Recognition of a KstR2 C-terminal domain by a nanobody

The surface covered by this nanobody was largely helical, with small glycine and alanine residues lying beside phenylalanines and among charged aspartates and arginines. It belonged to the HTH-type transcriptional repressor KstR2 C-terminal domain-containing protein of Agromyces. None of the binders was made or assayed; structures and outcomes alike were computed.

Target sequence: MLAAILADASRGLLDGGRRTIAAAGEPAGALRDLIRFHVDFALANADVIRVQDRDLGSLDEADAHEVRRLQREYVELWVGVLARLRPDRAESELRIRAHAAFGLINSTPHSARIHGRRPADRVVRGILEDMAWSSLTS

Starting nanobody: EVQLQASGGGLVQPGGSLRLSCAASGITSNIYSMSWYRQAPGKQREVVATIRSSGSTSYQDSVEGRFTISRDMAKNTVYLQMNSLKPEDTAVYFCNAWDLFRGGKDYWGQGTQVTVSS

Folding the sequences together gives this model.
């Protein structure tokens, strides 16, 4: 069950990322749409992300390898778009930036508290999209 | 299970308009996008317009400015307003929903024929 859940989520992200890039005309648009896509995933699937962070290493080796392969391919979609935007930067740097943006988006969409209340998803989405865009394009 | 019912096709003269509707039922939490595709005889099915859960839209270059995708959240219905129709828009039009969480699963409605002819 755990392996199937993580693999399904990873395949969905990879397929969605590919569709997002194919539908976009220019690299800036592709990046903006990828950020929106990933934020949509993270806000709807915080529990899956948490399971991934905590439990990926507890899968048997074959299942963990497949999940990591799918995740790596998804990262490379982002690196590919970023490389078109910043051909002056090494891909190793762009990969670090992509991982940092994933950390930003994945880790705390709901961590902010105001006396036990959370901001509306629209507000959180806007903030995450703005911050991810700024960090990736700086 | 997601079920999609497409309607609104028909015969129209060049320059005319049609509005397609796609009513959805069985929607679960992870439908990321809904789209209209079309398939002309002897050609591959191609995406025409997409509306995402955020409300953002995208269009095939050949229809941009003439077609508008929209949705009515209360009715779970997606529309394609097709204006300034041309003979090359003749095709069977299909509604699609894409479910991110289930490994990227597509759901398809039945096609509705659009014919643009004098």
């Amino acid at each position: 069950m755990l392996a199937a859940i993580l693999a399904d989520a990873s395949r969905g992200l990879l397929d969605g990322g590919r569709r997002t890039i194919a539908a976009a005309g220019e690299p800036a648009g592709a990046l903006r749409d990828l950020i929106r896509f990933h934020v949509d995933f993270a806000l709807a699937n915080a529990d899956v992300i948490r399971v991934q962070d905590r439990d990926l290493g507890s899968l048997d080796e074959a299942d963990a390898h497949e999940v990591r392969r799918l995740q790596r391919e998804y990262v490379e979609l982002w690196v590919g778009v970023l490389a078109r935007l910043r051909p002056d930067r090494a891909e190793s740097e762009l990969r670090i930036r992509a991982h940092a943006a994933f950390g930003l988006i994945n880790s705390t969409p709901h961590s902010a508290r105001i006396h036990g209340r959370r901001p509306a998803d629209r507000v959180v989405r806007g903030i995450l999209e703005d911050m991810a865009w700024s960090s990736l394009t700086s | 299970e997601v079920q999609l019912q497409a309607s609104g096709g028909g015969l129209v003269q060049p320059g005319g308009s049609l509005r397609l509707s796609c009513a959805a039922s069985g929607i679960t939490s992870n439908i990321y996008s809904m789209s209209w595709y079309r398939q002309a005889p002897g050609k591959q099915r191609e995406v025409v317009a997409t509306i995402r859960s955020s409300g953002s839209t995208s269009y095939q270059d050949s229809v941009e400015g003439r077609f508008t995708i929209s949705r009515d959240m209360a009715k779970n219905t997606v529309y394609l307003q097709m204006n300034s129709l041309k003979p090359e828009d003749t095709a069977v039009y299909f509604c699609n929903a894409w479910d991110l969480f289930r490994g990227g699963k597509d759901y398809w409605g039945q096609g509705t024929q659009v014919t643009v002819s004098s």

Numbering runs sequentially along each chain rather than by an antibody convention. Every substitution was in the binder, and each mutant was built from and compared with the baseline, the best design up to that point.

(1) G103N added a side chain to CDR3 at Gly103, whose backbone was hydrogen-bonded to that of target Asp8. The predicted affinity trailed that of the baseline by a wide margin. No reliable binding arrangement emerged, suggesting that the loop needed glycine's flexibility or small size here. Gly103 was kept.

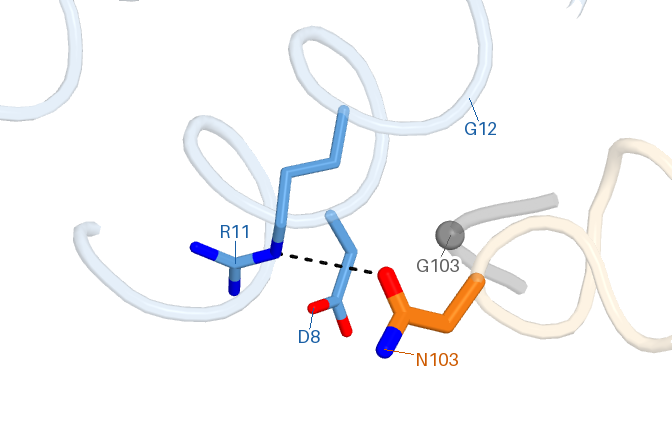
G103N beside target Asp8, Arg11 and Gly12, with the old residue in gray, the new in orange and the target's in blue. Only one of the repeated predictions is pictured each time, with dashes for its possible hydrogen bonds; the discussion ignores those that don't recur across predictions.

(2) Y32W enlarged a CDR1 ring that lay against target Phe37 and Asp40, while W98Q removed a CDR3 indole that covered target Gly12, Asp15, Gly16, Arg19 and Phe37 and hydrogen-bonded to Asp15. When both were introduced, the modelled complex was far weaker, and neither was retained. The binder could not be placed with confidence. Loss of the broad indole contact was a plausible cause, although the pairing left this unproven.

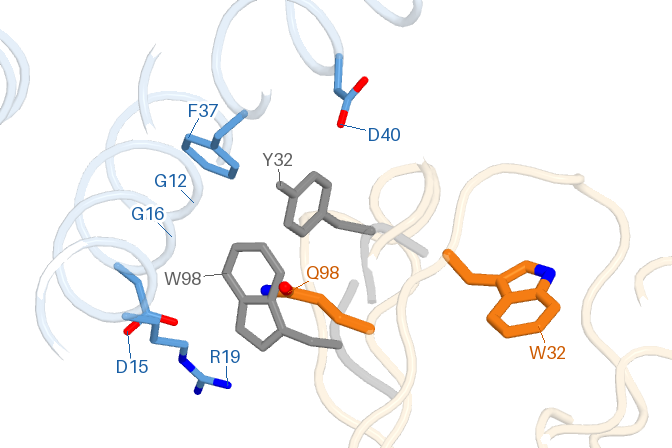
W98Q and Y32W laid onto the earlier pose, with target Gly12, Asp15, Gly16, Arg19, Phe37 and Asp40.

(3) S56N altered a CDR2 serine that only grazed target Arg36. The change seemed to do essentially nothing to predicted binding. Asparagine brushed the same arginine just as lightly, apparently adding no useful contact, and the baseline stood.

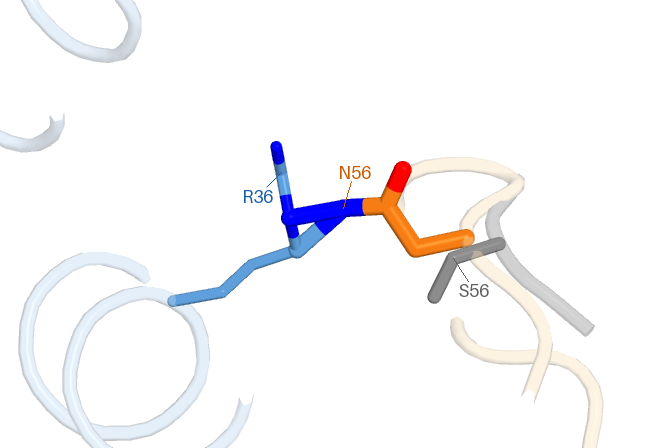
S56N beside target Arg36.

(4) Y32E replaced the ring on target Phe37 and Asp40 with a carboxylate, and S54G trimmed a CDR2 serine that had no lasting target contact. The pair produced tighter predicted binding and became the baseline. Glu32 only skimmed target Asp40, Phe41 and Asn45, as Gly54 did target Asp40 and Arg125. Elsewhere, however, binder Arg52 gained packing and Ser56 a hydrogen bond with target Asp40, and binder Leu100 reached target Ala9. The benefit may therefore have come from neighbours settling into place.

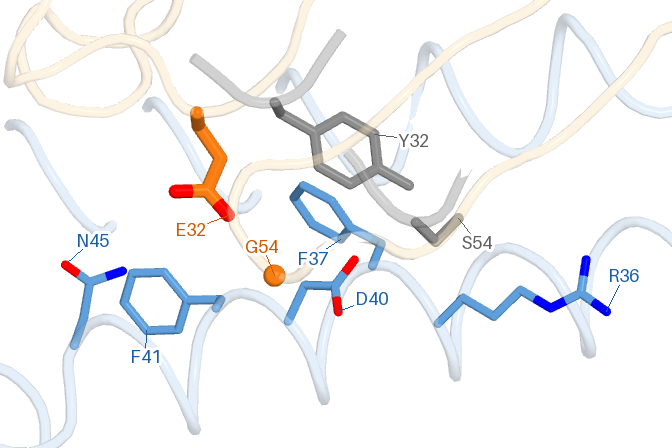
Y32E and S54G with target Arg36, Phe37, Asp40, Phe41 and Asn45.

(5) R52T shortened the CDR2 arginine that now rested against target Asp40. In this mutant, the binder's computed hold on the target was far weaker. No dependable pose was found, perhaps because threonine could not fill the space that arginine had occupied. Arg52 stayed.

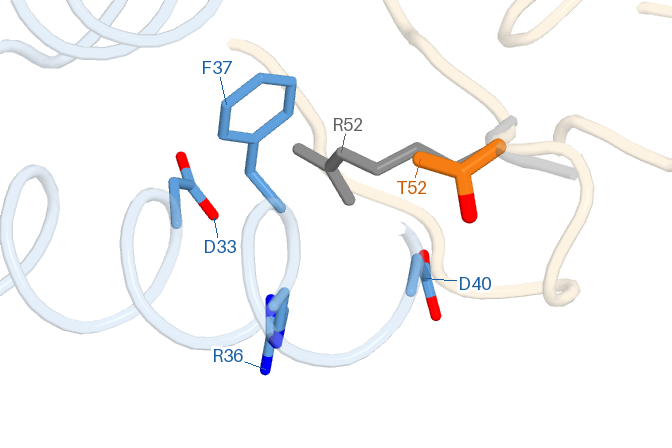
R52T laid onto the earlier pose, with target Asp33, Arg36, Phe37 and Asp40.

(6) R52S put an unbranched serine in place of the same arginine on target Asp40. The expected affinity fell far below that of the baseline, which was retained. The binder again lacked a well-defined position, pointing to lost bulk or charge more than to threonine's branching.

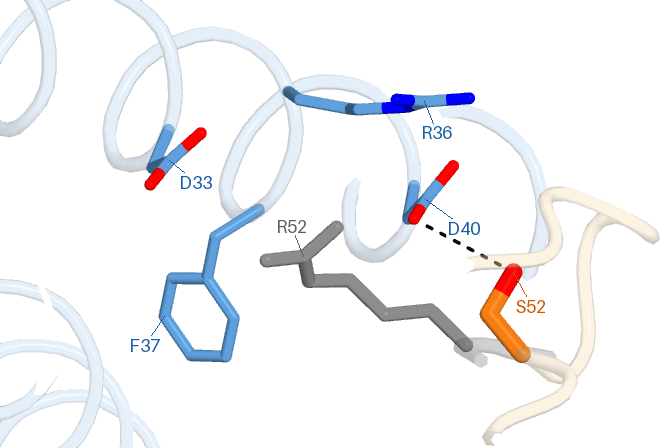
R52S with target Asp33, Arg36, Phe37 and Asp40.

(7) F101L exchanged a CDR3 ring, then in contact with target Ala9, Phe41, Asn45 and Val48, for an aliphatic side chain. With leucine introduced, the predicted complex was tighter, and the substitution was carried forward. Leu101 touched only target Ala9 and Asn45, but binder Leu100 regained its packing on target Phe37, and binder Gly103 its backbone bond to target Asp8. A smaller residue probably let the loop as a whole seat better.

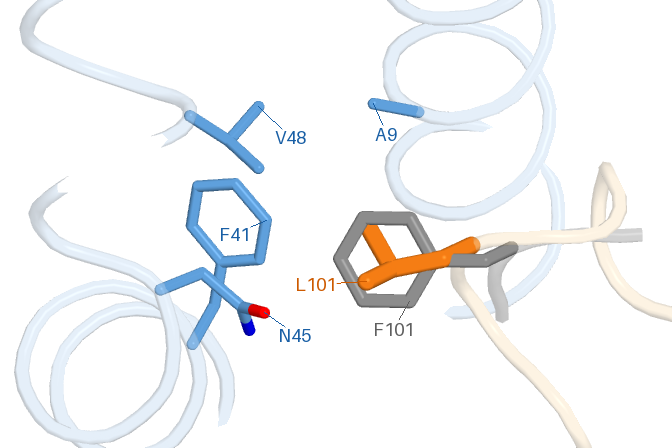
F101L with target Ala9, Phe41, Asn45 and Val48.

(8) G54D placed an acid where glycine had brushed target Arg125, and R102S shortened a CDR3 arginine in glancing contact with target Asp8. Together they seemed to hurt predicted binding, and both were dropped. Asp54 formed a salt bridge with target Arg125 but also pressed against target Asp40. Repulsion between the acids may have outweighed the bridge, although losing binder Arg102 could have contributed.

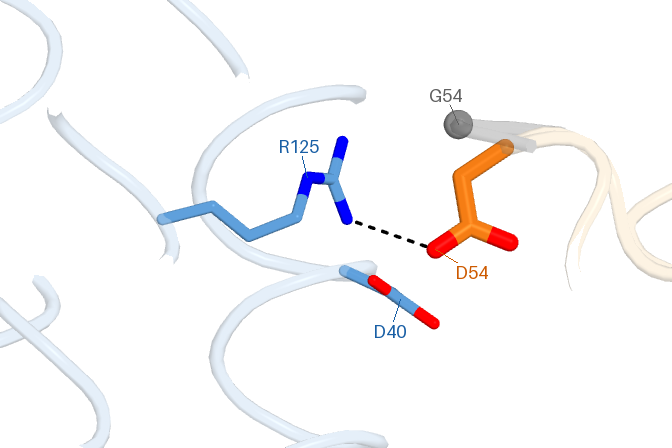
G54D with target Asp40 and Arg125.

(9) S56K and W98R introduced positive charges at a serine lightly touching target Asp40 and at the tryptophan spanning target Gly12, Asp15, Gly16, Arg19 and Phe37. They produced much weaker computed binding and were discarded. No trustworthy arrangement resulted. Arginine might have paired with target Asp15, but it would replace the indole's broad face poorly and bring a like charge near target Arg19. The lysine's share was unknown.

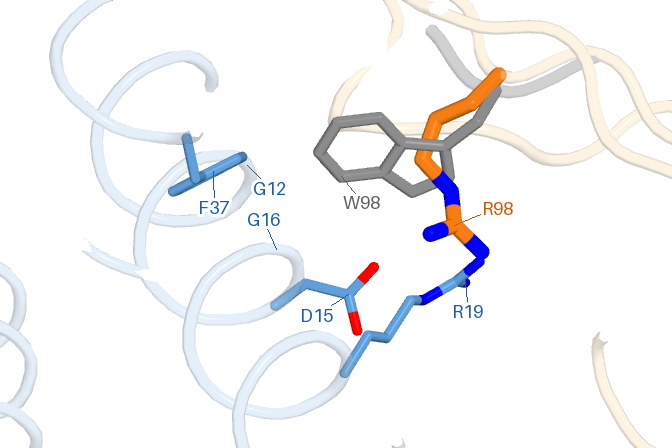
W98R laid onto the earlier pose, with target Gly12, Asp15, Gly16, Arg19 and Phe37.

(10) R52Y and S56W brought aromatic rings into CDR2, where arginine had leaned on target Asp40 and serine had grazed it. In this mutant, the predicted hold was far stronger, and it became the baseline. Trp56 lay against target Asp33, Arg36 and Phe37 and hydrogen-bonded to target Asp40, which also gained a bond from the backbone of binder Gly54. Tyr52 made only faint contact with target Thr20 and Asp40. The contacts suggested tryptophan as the larger contributor, but neither substitution was introduced alone.

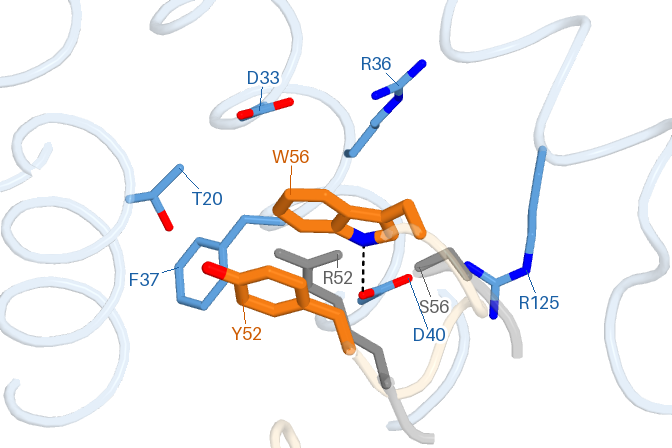
S56W and R52Y with target Thr20, Asp33, Arg36, Phe37, Asp40 and Arg125.

(11) W98N substituted a small amide for the indole that covered target Gly12, Gly16 and their neighbours and bonded to Asp15. The modelled affinity lagged far behind the baseline's, so Trp98 remained. Asn98 made no persistent target contact, and the binder adopted a different pose. This single substitution supported the inference that the flat patch left by the helical glycines needed a broad ring.

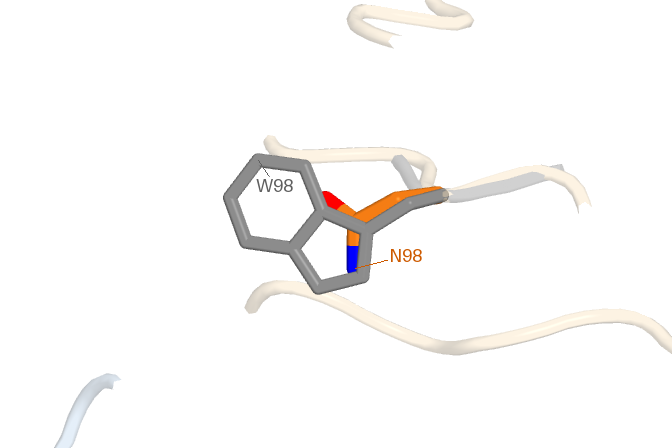
W98N with the old binder laid onto the new pose and no target residue near enough to be drawn.

(12) W56Y put a phenol in place of the indole that contacted target Asp33, Arg36 and Phe37 and bonded to Asp40. When it was introduced, the computed complex was much weaker, and Trp56 was kept. Tyr56 hydrogen-bonded to target Asp33 and still lay on Arg36, but lost the Phe37 packing and the Asp40 bond. Binder Tyr52 reached target Phe37 without making up the difference. The indole's size and the placement of its NH apparently mattered more than aromaticity alone.

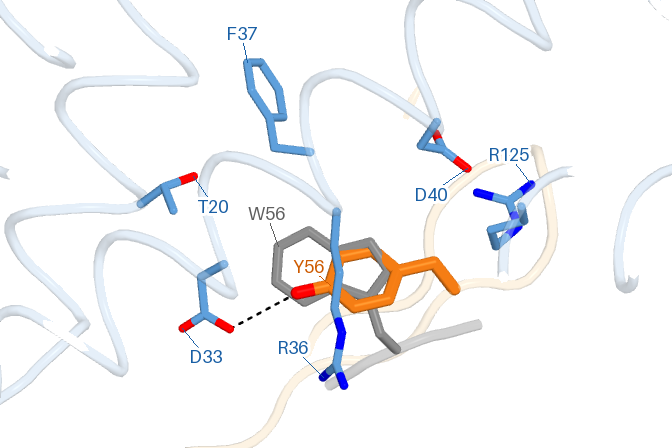
W56Y with target Thr20, Asp33, Arg36, Phe37, Asp40 and Arg125.

(13) E32D shortened a glutamate that lay against target Asp40 despite their like charges, and G54P replaced the glycine whose backbone bonded to that aspartate. The changes seemed to hurt predicted binding severely and were not adopted. The binder shifted, leaving neither residue in stable contact. Proline restricts the backbone and has no amide hydrogen to donate, which offered one explanation, though the shorter acid may also have mattered.

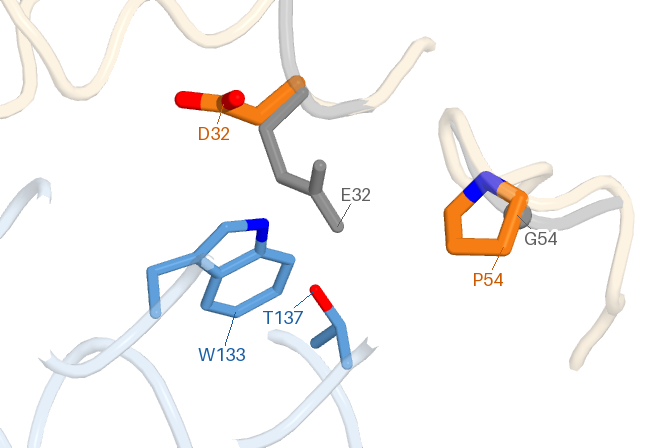
E32D and G54P with the old binder laid onto the new pose, alongside target Trp133 and Thr137.

(14) G54H added an imidazole at the glycine bonded to target Asp40. It produced weaker predicted binding, and Gly54 stayed. His54 nevertheless made backbone hydrogen bonds to target Asp40 and Arg125, packed against Leu43, Ala44 and Asp121, and bonded to Asp121. Binder Glu32, Tyr52 and Ser53 also gained contacts, but binder Trp56 lost its hydrogen bond to target Asp40. That loss may have been costly, although the contacts did not fully explain the outcome.

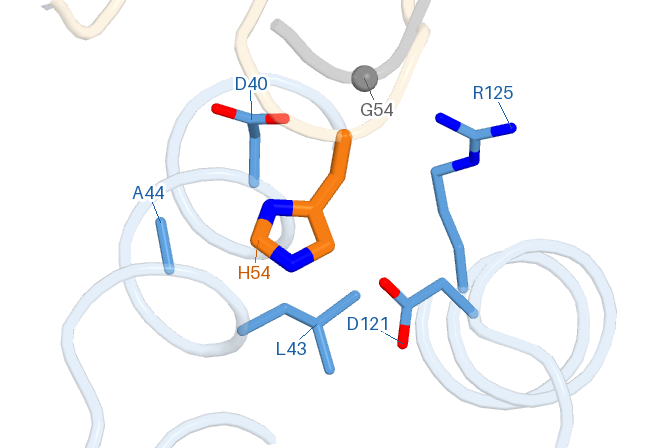
G54H with target Asp40, Leu43, Ala44, Asp121 and Arg125.

(15) L101G removed the side chain lying on target Ala9 and Asn45, and G104A added a methyl group to a CDR3 glycine that skimmed target Gly12, Asp15 and Arg19. In this mutant, the expected hold was far weaker, and the baseline stood. No convincing placement was found. Lost packing, a looser loop or crowding by the methyl group could each have been responsible.

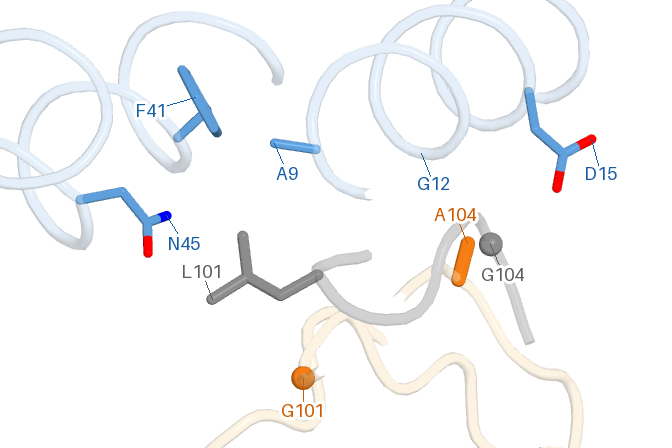
G104A and L101G laid onto the earlier pose, with target Ala9, Gly12, Asp15, Phe41 and Asn45.

The best design was mutant 10, which carried Y32E, R52Y, S54G, S56W and F101L. It was predicted to bind far better than the starting nanobody, and its interface was modelled with confidence.

Final nanobody: EVQLQASGGGLVQPGGSLRLSCAASGITSNIESMSWYRQAPGKQREVVATIYSGGWTSYQDSVEGRFTISRDMAKNTVYLQMNSLKPEDTAVYFCNAWDLLRGGKDYWGQGTQVTVSS

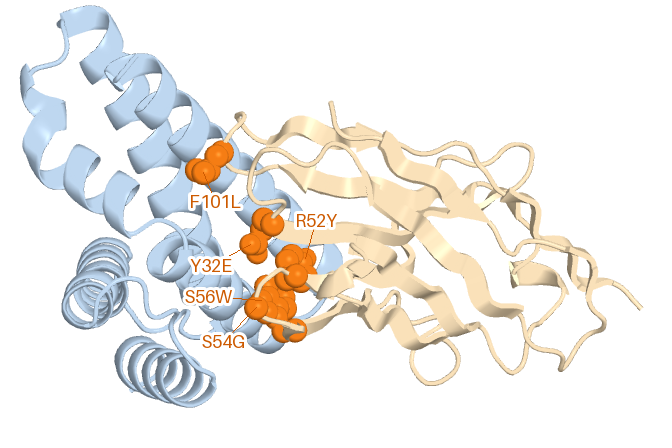
The whole final complex, with the target in pale blue, the binder in pale orange and the side chains that differ from the start as orange spheres.

The predictions favored a binder anchored by tryptophans in CDR3 and CDR2. Trp98 covered the patch around target Gly12 and Gly16 and bonded to Asp15, while Trp56 covered target Asp33, Arg36 and Phe37 and bonded to Asp40. Around these anchors they favored leucine over phenylalanine at binder position 101, and glycines at 54 and 103, whose backbones bonded to target Asp40 and Asp8, respectively. Binder Leu100 on target Gly12, Phe37 and Phe41, and the salt bridge from binder Asp106 to target Arg19, completed the interface but were never varied. Binder position 52 appeared to need a large side chain, while glutamate at 32 was accepted without its own contribution being isolated.

The predictions disfavored replacing either tryptophan, shrinking binder position 52 to serine or threonine, and the side chains tried at 54 and 103. Additional contacts were no guarantee of tighter predicted binding, particularly when they came at the expense of an anchor's hydrogen bond.